# Shaping a nanobody against the putative thiosulfate sulfurtransferase KAT

The target was the putative thiosulfate sulfurtransferase KAT from muroid rodents: MLRVALLRLSHTVASAGTMTGVPTVSFSELRSLLASGRARLFDVRSREEAEAGTIPGALNIPVSELEVALTMDPAAFQALYSAEKPKLEDKNLIFFCQLGKRGFQATQLAQSLGYTGARNYPGAYKEWLEKEG

The starting binder was a nanobody (VHH) of 119 residues: QVQLQESGGGLVQAGGSLRLSCAASGFTFSNYVMGWYRQAPGKEREFVAAINTRRYLVYADSVKGRFTISRDNAKNTVYLQMNSLKPEDTAVYYCAAWRIPEAILEDYWGQGTQVTVSS

Residues are numbered sequentially along each chain, without an antibody numbering scheme. All structures and binding outcomes were estimated by computation, and none was measured.

The site was largely helical. It combined the target's acidic E65 and E67 with nonpolar side chains such as V68, L70 and L80, and included T71 and the loop residues M72 and D73 that followed it.

The starting nanobody met this surface with its framework and two of its binding loops, CDR2 and CDR3. In the framework, Y37 hydrogen-bonded to target D73 and rested against A76, while F47 covered target M72, A76 and L80. Binder K64 lay near the similarly charged R47 of the target. In CDR2, A50 met target V68, N52 hydrogen-bonded to target E67, Y56 leaned on target S64, and V58 fitted against target E65, V68 and L80. In CDR3, W98 engaged target T71 and M72, and P101 touched target L70, T71 and Y115.

Each step made one substitution in the baseline, meaning the best design up to that point, and was judged against it.

## CDR2 and the neighboring CDR1

In step 1, the CDR2 substitution L57H left predicted affinity about the same. Leucine had only grazed target E65, and histidine did likewise. A side chain so loosely engaged probably had little to gain or lose by becoming polar. The starting design remained the baseline.

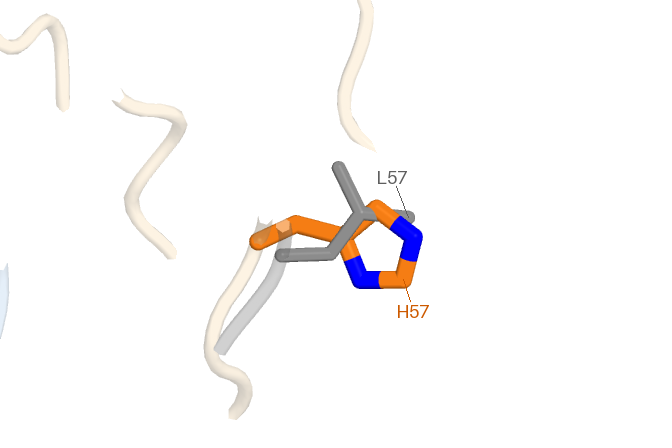
L57H is shown with the old side chain in gray and the new one in orange; target residues, blue in the close-ups, were too distant to be drawn here. Here and below, any dashes link polar atoms that lie close in one sampled model; the text counts only contacts that most of the models share.

Step 2 introduced V33T in CDR1, and the variant scored far below the baseline. Valine had made only marginal contact with target V68 and T71, yet with threonine the nanobody could not be placed reliably on the target. The two side chains have nearly the same shape, so the cost may have come from putting a hydroxyl where a methyl group had been. Valine stayed.

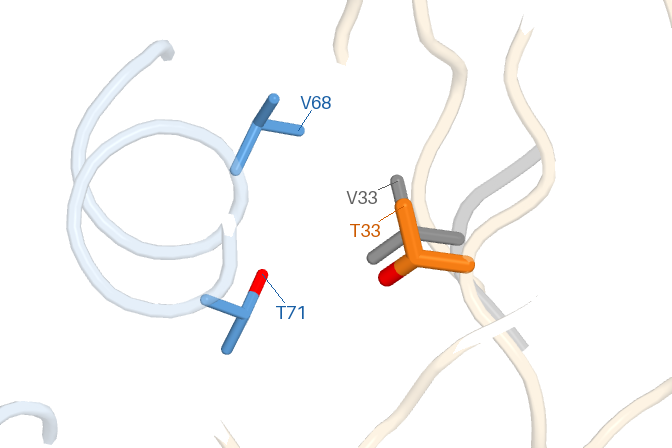
V33T is shown beside target V68 and T71.

With V58W in step 3, predicted affinity fell sharply. The compact CDR2 valine had nestled against target E65, V68 and L80, whereas the tryptophan variant had no well-defined binding position. The large indole ring probably could not fit in the same space, and the substitution was discarded.

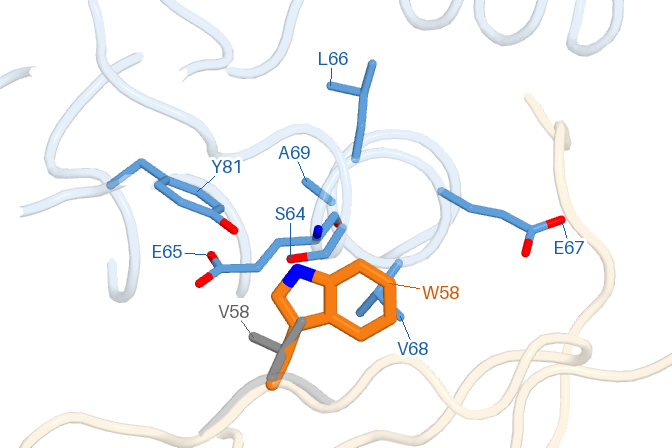
The V58W variant is overlaid on the earlier pose, with target residues S64 through A69 and Y81.

T53N, made in CDR2 in step 4, was predicted to weaken binding greatly. Threonine had just brushed target E67, and with asparagine no dependable model of the complex emerged. So slight a contact did not explain so large a loss. The baseline kept T53.

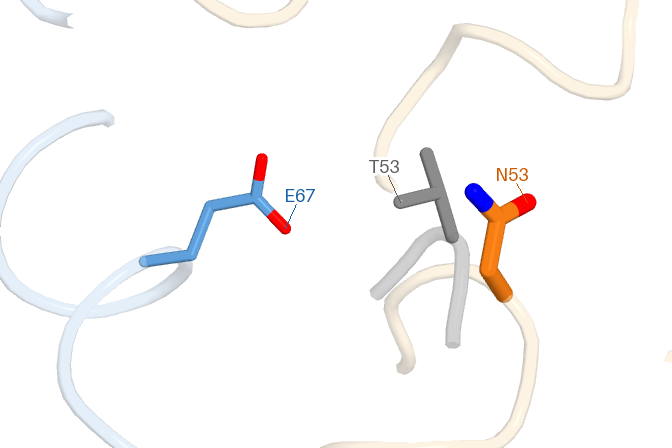
The T53N variant is superimposed on the earlier pose near target E67.

In step 5, Y56T scored far below the baseline. The CDR2 tyrosine had lain against target S64, and its replacement left the nanobody's placement uncertain. A short, branched threonine may have lacked the reach and flat face that a ring offered this part of the helix. The change was not carried forward.

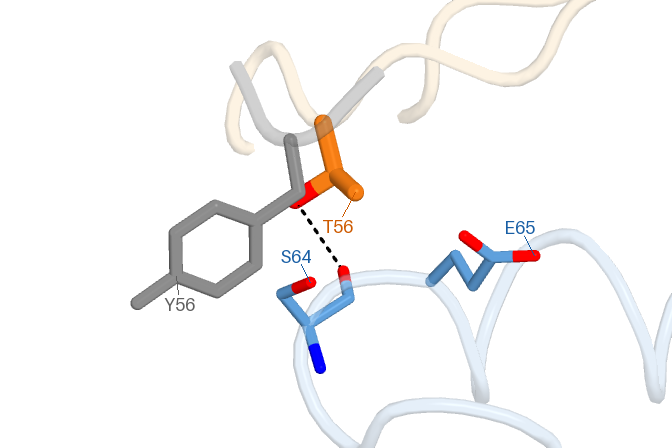
Y56T is shown with target S64 and E65.

## The base of CDR3

Step 6 made W98F, and predicted affinity was essentially unchanged. Tryptophan had hydrogen-bonded to target T71, including its backbone, and pressed against T71 and M72. Phenylalanine, whose side chain has no hydrogen-bond donor, lay instead against target A76, A79 and L80 in a different binding pose. The tie therefore compared two arrangements of the complex and did not show that phenylalanine could do the same job as tryptophan. W98 remained in the baseline.

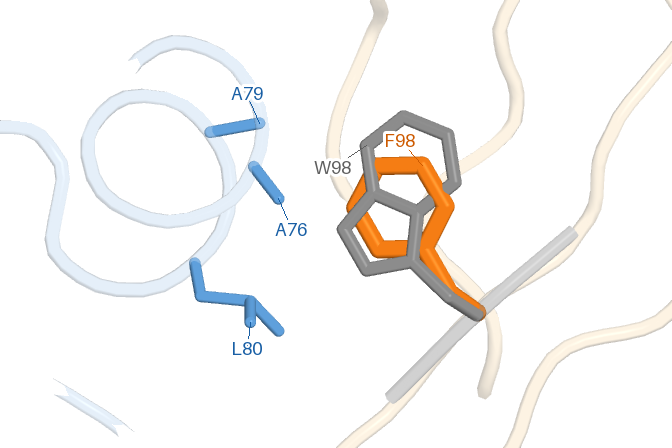
W98F is shown with target A76, A79 and L80, the old binder overlaid on the new pose.

## CDR2 along the target helix

Predicted affinity dropped steeply in step 7, with T53I. Where threonine had made glancing contact with target E67, isoleucine gave no credible placement of the binder. Neither polar asparagine nor branched, nonpolar isoleucine had been able to stand in for threonine. Its small size and hydroxyl together may have supported the shape of CDR2, although the target contacts could not establish this. Threonine was again retained.

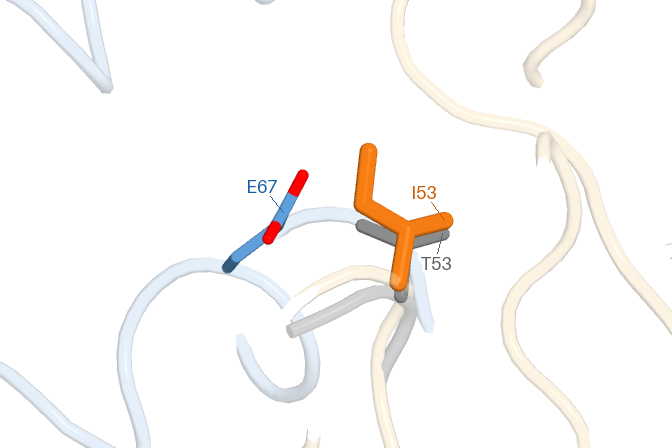
T53I is shown next to target E67.

In step 8, Y56H scored above the baseline and was carried forward. Histidine only skimmed target S64 and V68, where tyrosine had sat firmly against S64. The nanobody shifted, bringing its I100 against target E67, while binder A50 parted from target V68 and binder P101 from target T71. The benefit may thus have come from reseating the binder. Taken with Y56T, the result suggested that position 56 suited a flat ring, and that a smaller ring allowed a better overall fit.

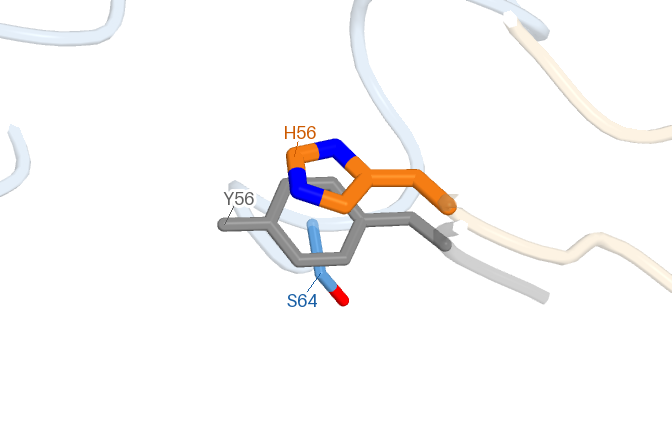
Y56H is shown next to target S64.

Step 9 repeated V58W, now alongside H56, and it was predicted to weaken binding. Valine had been in contact with target E65 and V68. Tryptophan ended up against target Q78, A79 and S82, with the nanobody in another orientation. On both backgrounds, then, the larger residue seemed incompatible with the arrangement that valine supported, and V58 stayed.

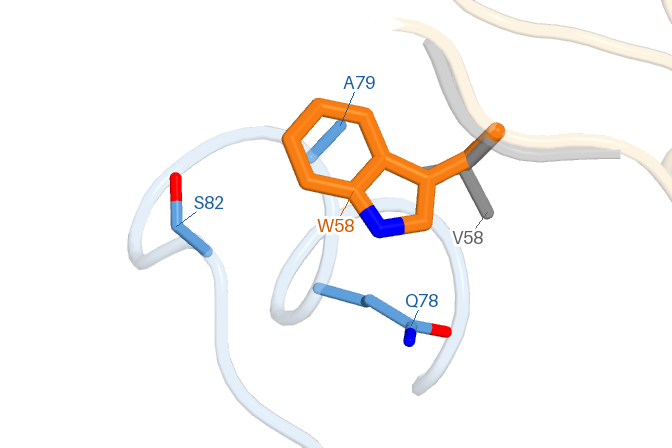
V58W is shown with target Q78, A79 and S82, the old binder superimposed on the new pose.

## Along the CDR3 loop

Step 10 introduced E102W, and predicted affinity fell. Glutamate had scarcely reached target L7. The tryptophan residue lay against target M72, D73 and P74 and formed a main-chain hydrogen bond with the backbone of T71. However, the nanobody moved, and its I100 lost contact with target E67. The new local contacts apparently did not repay the cost of that movement, a reminder that a residue can gain contacts while the design as a whole loses ground. E102 was kept.

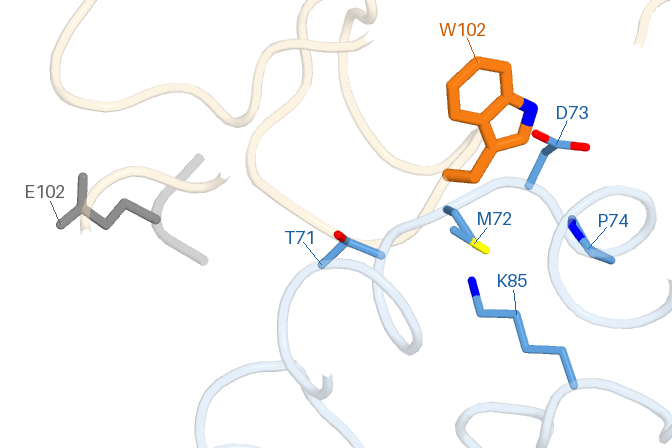
E102W is shown with target T71, M72, D73, P74 and K85, the old binder overlaid on the new pose.

P101W, in step 11, was predicted to strengthen binding greatly, and the variant became the baseline. Proline had by this stage been resting on target L113, whereas tryptophan made no persistent contact with the target. The gains appeared elsewhere as the pose adjusted: binder A50 returned to target V68, binder I100 reached target L113, and binder E102 settled against target L7. Meanwhile, binder W98 drew away from target M72, and I100 from target E67.

The indole's own contacts did not explain the improvement. Because proline restricts the backbone, replacing it may have let CDR3 adopt a shape that positioned the neighboring residues better.

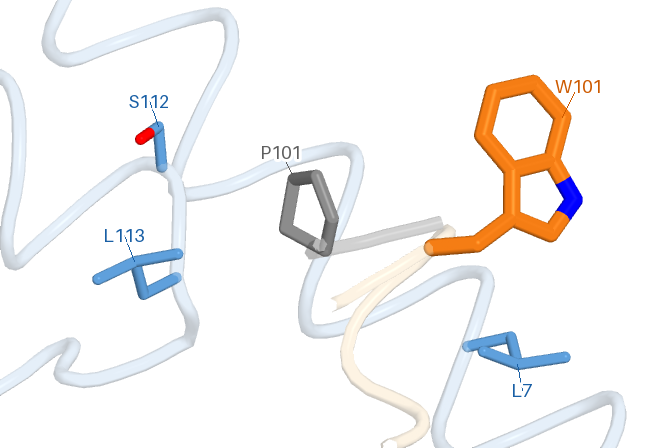
P101W is shown with target L7, S112 and L113.

In step 12, W98S scored far below this baseline and was set aside. Tryptophan had still been lying against target T71 and hydrogen-bonding to it, but the serine variant could not be positioned with any certainty. Serine can form hydrogen bonds, yet it probably had neither the length nor the surface to replace an indole.

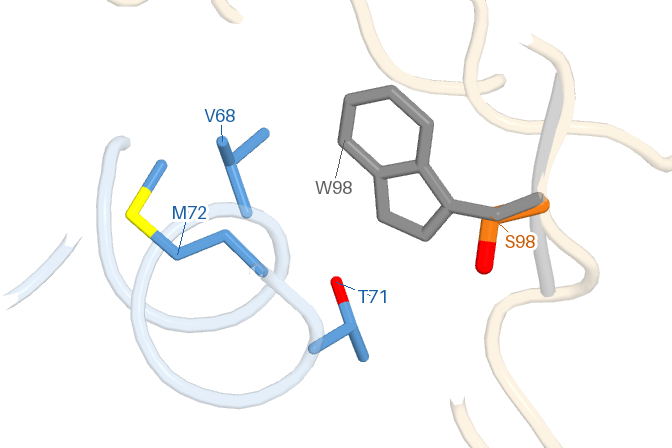
The W98S variant is overlaid on the earlier pose, with target V68, T71 and M72.

Predicted affinity rose with I100L in step 13, and leucine entered the baseline. It touched the same target residues as isoleucine, T71 and L113, but its surroundings changed. Binder V33 came against target E67, and binder W101 against target S112. Binder E102 left target L7 and formed a main-chain hydrogen bond with the backbone of S112.

Leucine and isoleucine are nonpolar isomers, with leucine branching one carbon farther from the backbone. That difference plausibly let CDR3 lie closer to the end of the target helix bearing S112 and L113.

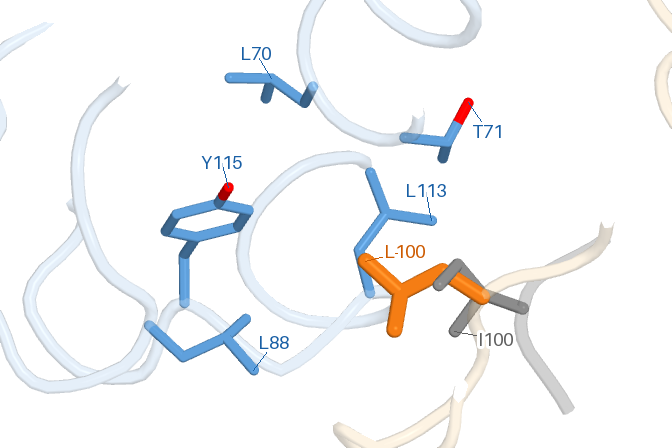
I100L is shown among target L70, T71, L88, L113 and Y115.

Step 14 made L100Y, which was predicted to weaken binding severely. Tyrosine preserved the contacts with target T71 and L113 and extended to L88. Elsewhere, binder W101 separated from target S112, the backbone bond between binder E102 and S112 disappeared, and framework F47 lost target L80. The longer, rigid side chain may have acted as a wedge that held other parts of the interface apart. Leucine was retained.

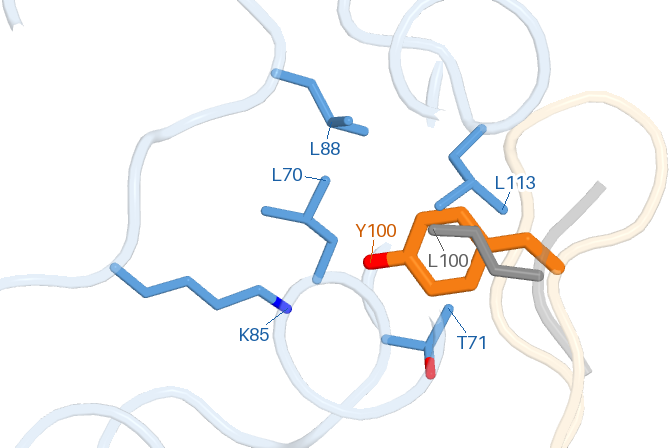
L100Y is shown with target L70, T71, K85, L88 and L113, the old binder superimposed on the new pose.

With W98P in step 15, predicted affinity fell by a wide margin. In this baseline, tryptophan lay against target T71 and M72 and hydrogen-bonded to T71, backbone included. The proline variant yielded no trustworthy complex and was dropped. Loss of the indole was a likely cause, and proline may also have distorted the base of the loop.

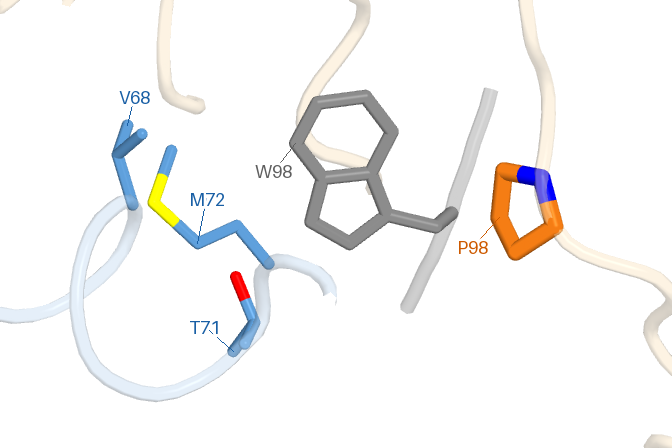
The W98P variant is superimposed on the earlier pose beside target V68, T71 and M72.

W98Y, in step 16, scored far below the baseline and was not adopted. The nanobody took up a different pose in which tyrosine had no lasting contact with the target, so the hold on target T71 and M72 from this position was gone. Like phenylalanine earlier, tyrosine did not reproduce the tryptophan arrangement. It offered both a ring and a hydrogen-bond donor, which suggested that the size of the indole and the position of its NH mattered.

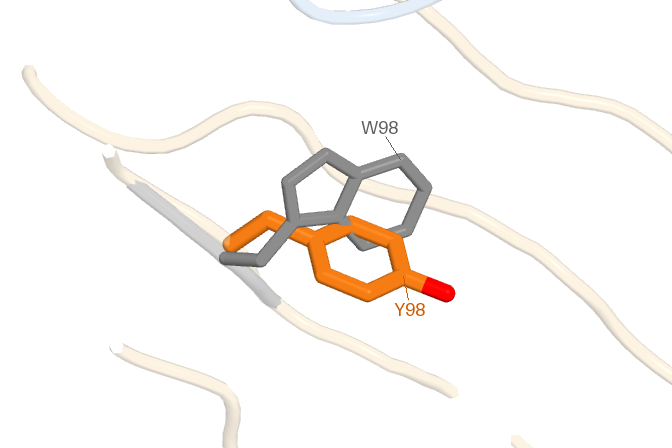
W98Y is shown with the old binder overlaid on the new pose and no target residue near enough to draw.

In step 17, L100K was predicted to weaken binding greatly. Leucine had been tucked against target T71 and L113, and with lysine no reliable binding position was found. Lysine has a long hydrocarbon stem, but its charged tip would probably be costly to shield from water in this mostly nonpolar patch. The baseline kept L100.

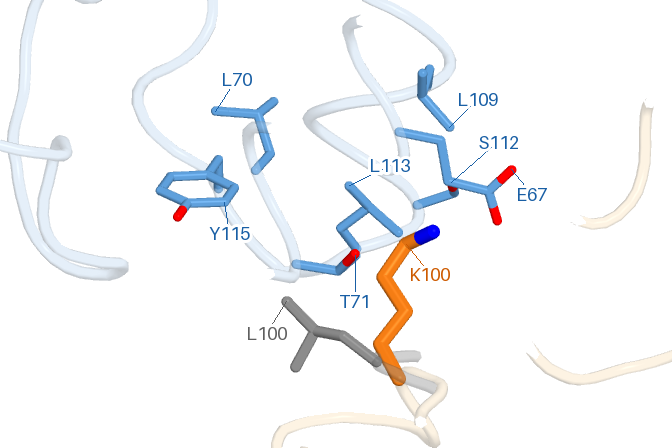
The L100K variant is overlaid on the earlier pose, with target E67, L70, T71, L109, S112, L113 and Y115.

Step 18 introduced W98V, and predicted affinity fell steeply. Without the tryptophan's contacts to target T71 and M72, the nanobody's position was poorly defined. Valine is nonpolar but short, and its side chain cannot donate a hydrogen bond, so hydrophobic character alone appeared insufficient here. W98 stayed.

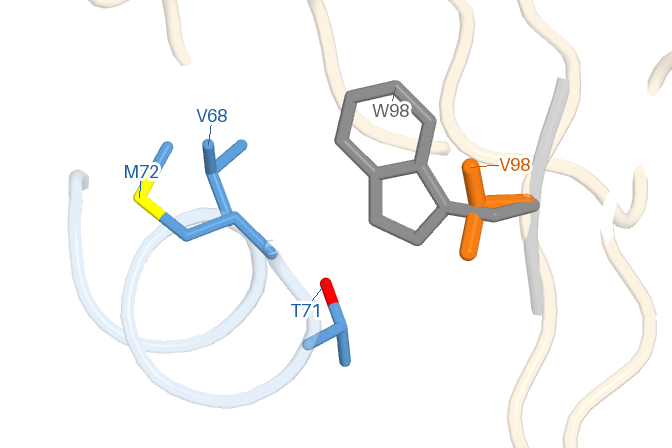
The W98V variant is superimposed on the earlier pose near target V68, T71 and M72.

## The whole interface

The best design came from step 13 and carried Y56H, I100L and P101W: QVQLQESGGGLVQAGGSLRLSCAASGFTFSNYVMGWYRQAPGKEREFVAAINTRRHLVYADSVKGRFTISRDNAKNTVYLQMNSLKPEDTAVYYCAAWRLWEAILEDYWGQGTQVTVSS

It scored far above the starting design, and its interface was modelled with confidence. In that model, binder H56 lay against target S64 and hydrogen-bonded to its backbone. CDR3 paired its main chain with that of the target, with binder E102 bonding to S112 and L113, and binder A103 to L113.

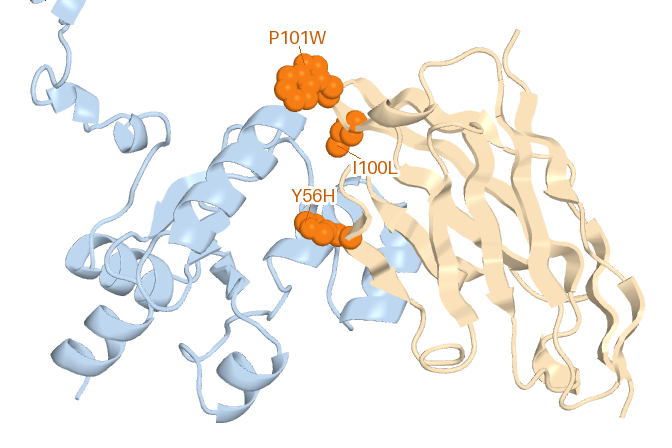
The final complex is shown with the target in pale blue, the binder in pale orange and the side chains that differ from the start as orange spheres.

Against this target, the predictions favored a CDR3 that spanned from target T71 and M72 to S112 and L113. Tryptophan at binder position 98 supplied a broad ring and hydrogen bonding at T71. Serine, proline, tyrosine and valine there all greatly lowered predicted affinity, and phenylalanine tied only on the starting background and in another pose. Position 100 was best served by a medium-sized aliphatic residue, with leucine ahead of isoleucine and both a bulky ring and a positive charge disfavored. Tryptophan was much preferred to proline at 101, possibly through loop shape, but was worse than glutamate at 102, where the final contacts came from the backbone.

Along target S64 to V68, the predictions favored compact binder residues: valine at 33, threonine at 53, the small histidine ring at 56 and valine at 58. They argued against tryptophan at 58, threonine at 56, and the assumption that light contact makes a position free to change, since 57 tolerated its substitution while 33 and 53 did not. Binder Y37 and N52 supplied hydrogen bonds to the target's acidic D73 and E67, while F47 and A50 covered nonpolar surface. These residues belonged to the favored interface but were never varied, so their best side chains remained an open question.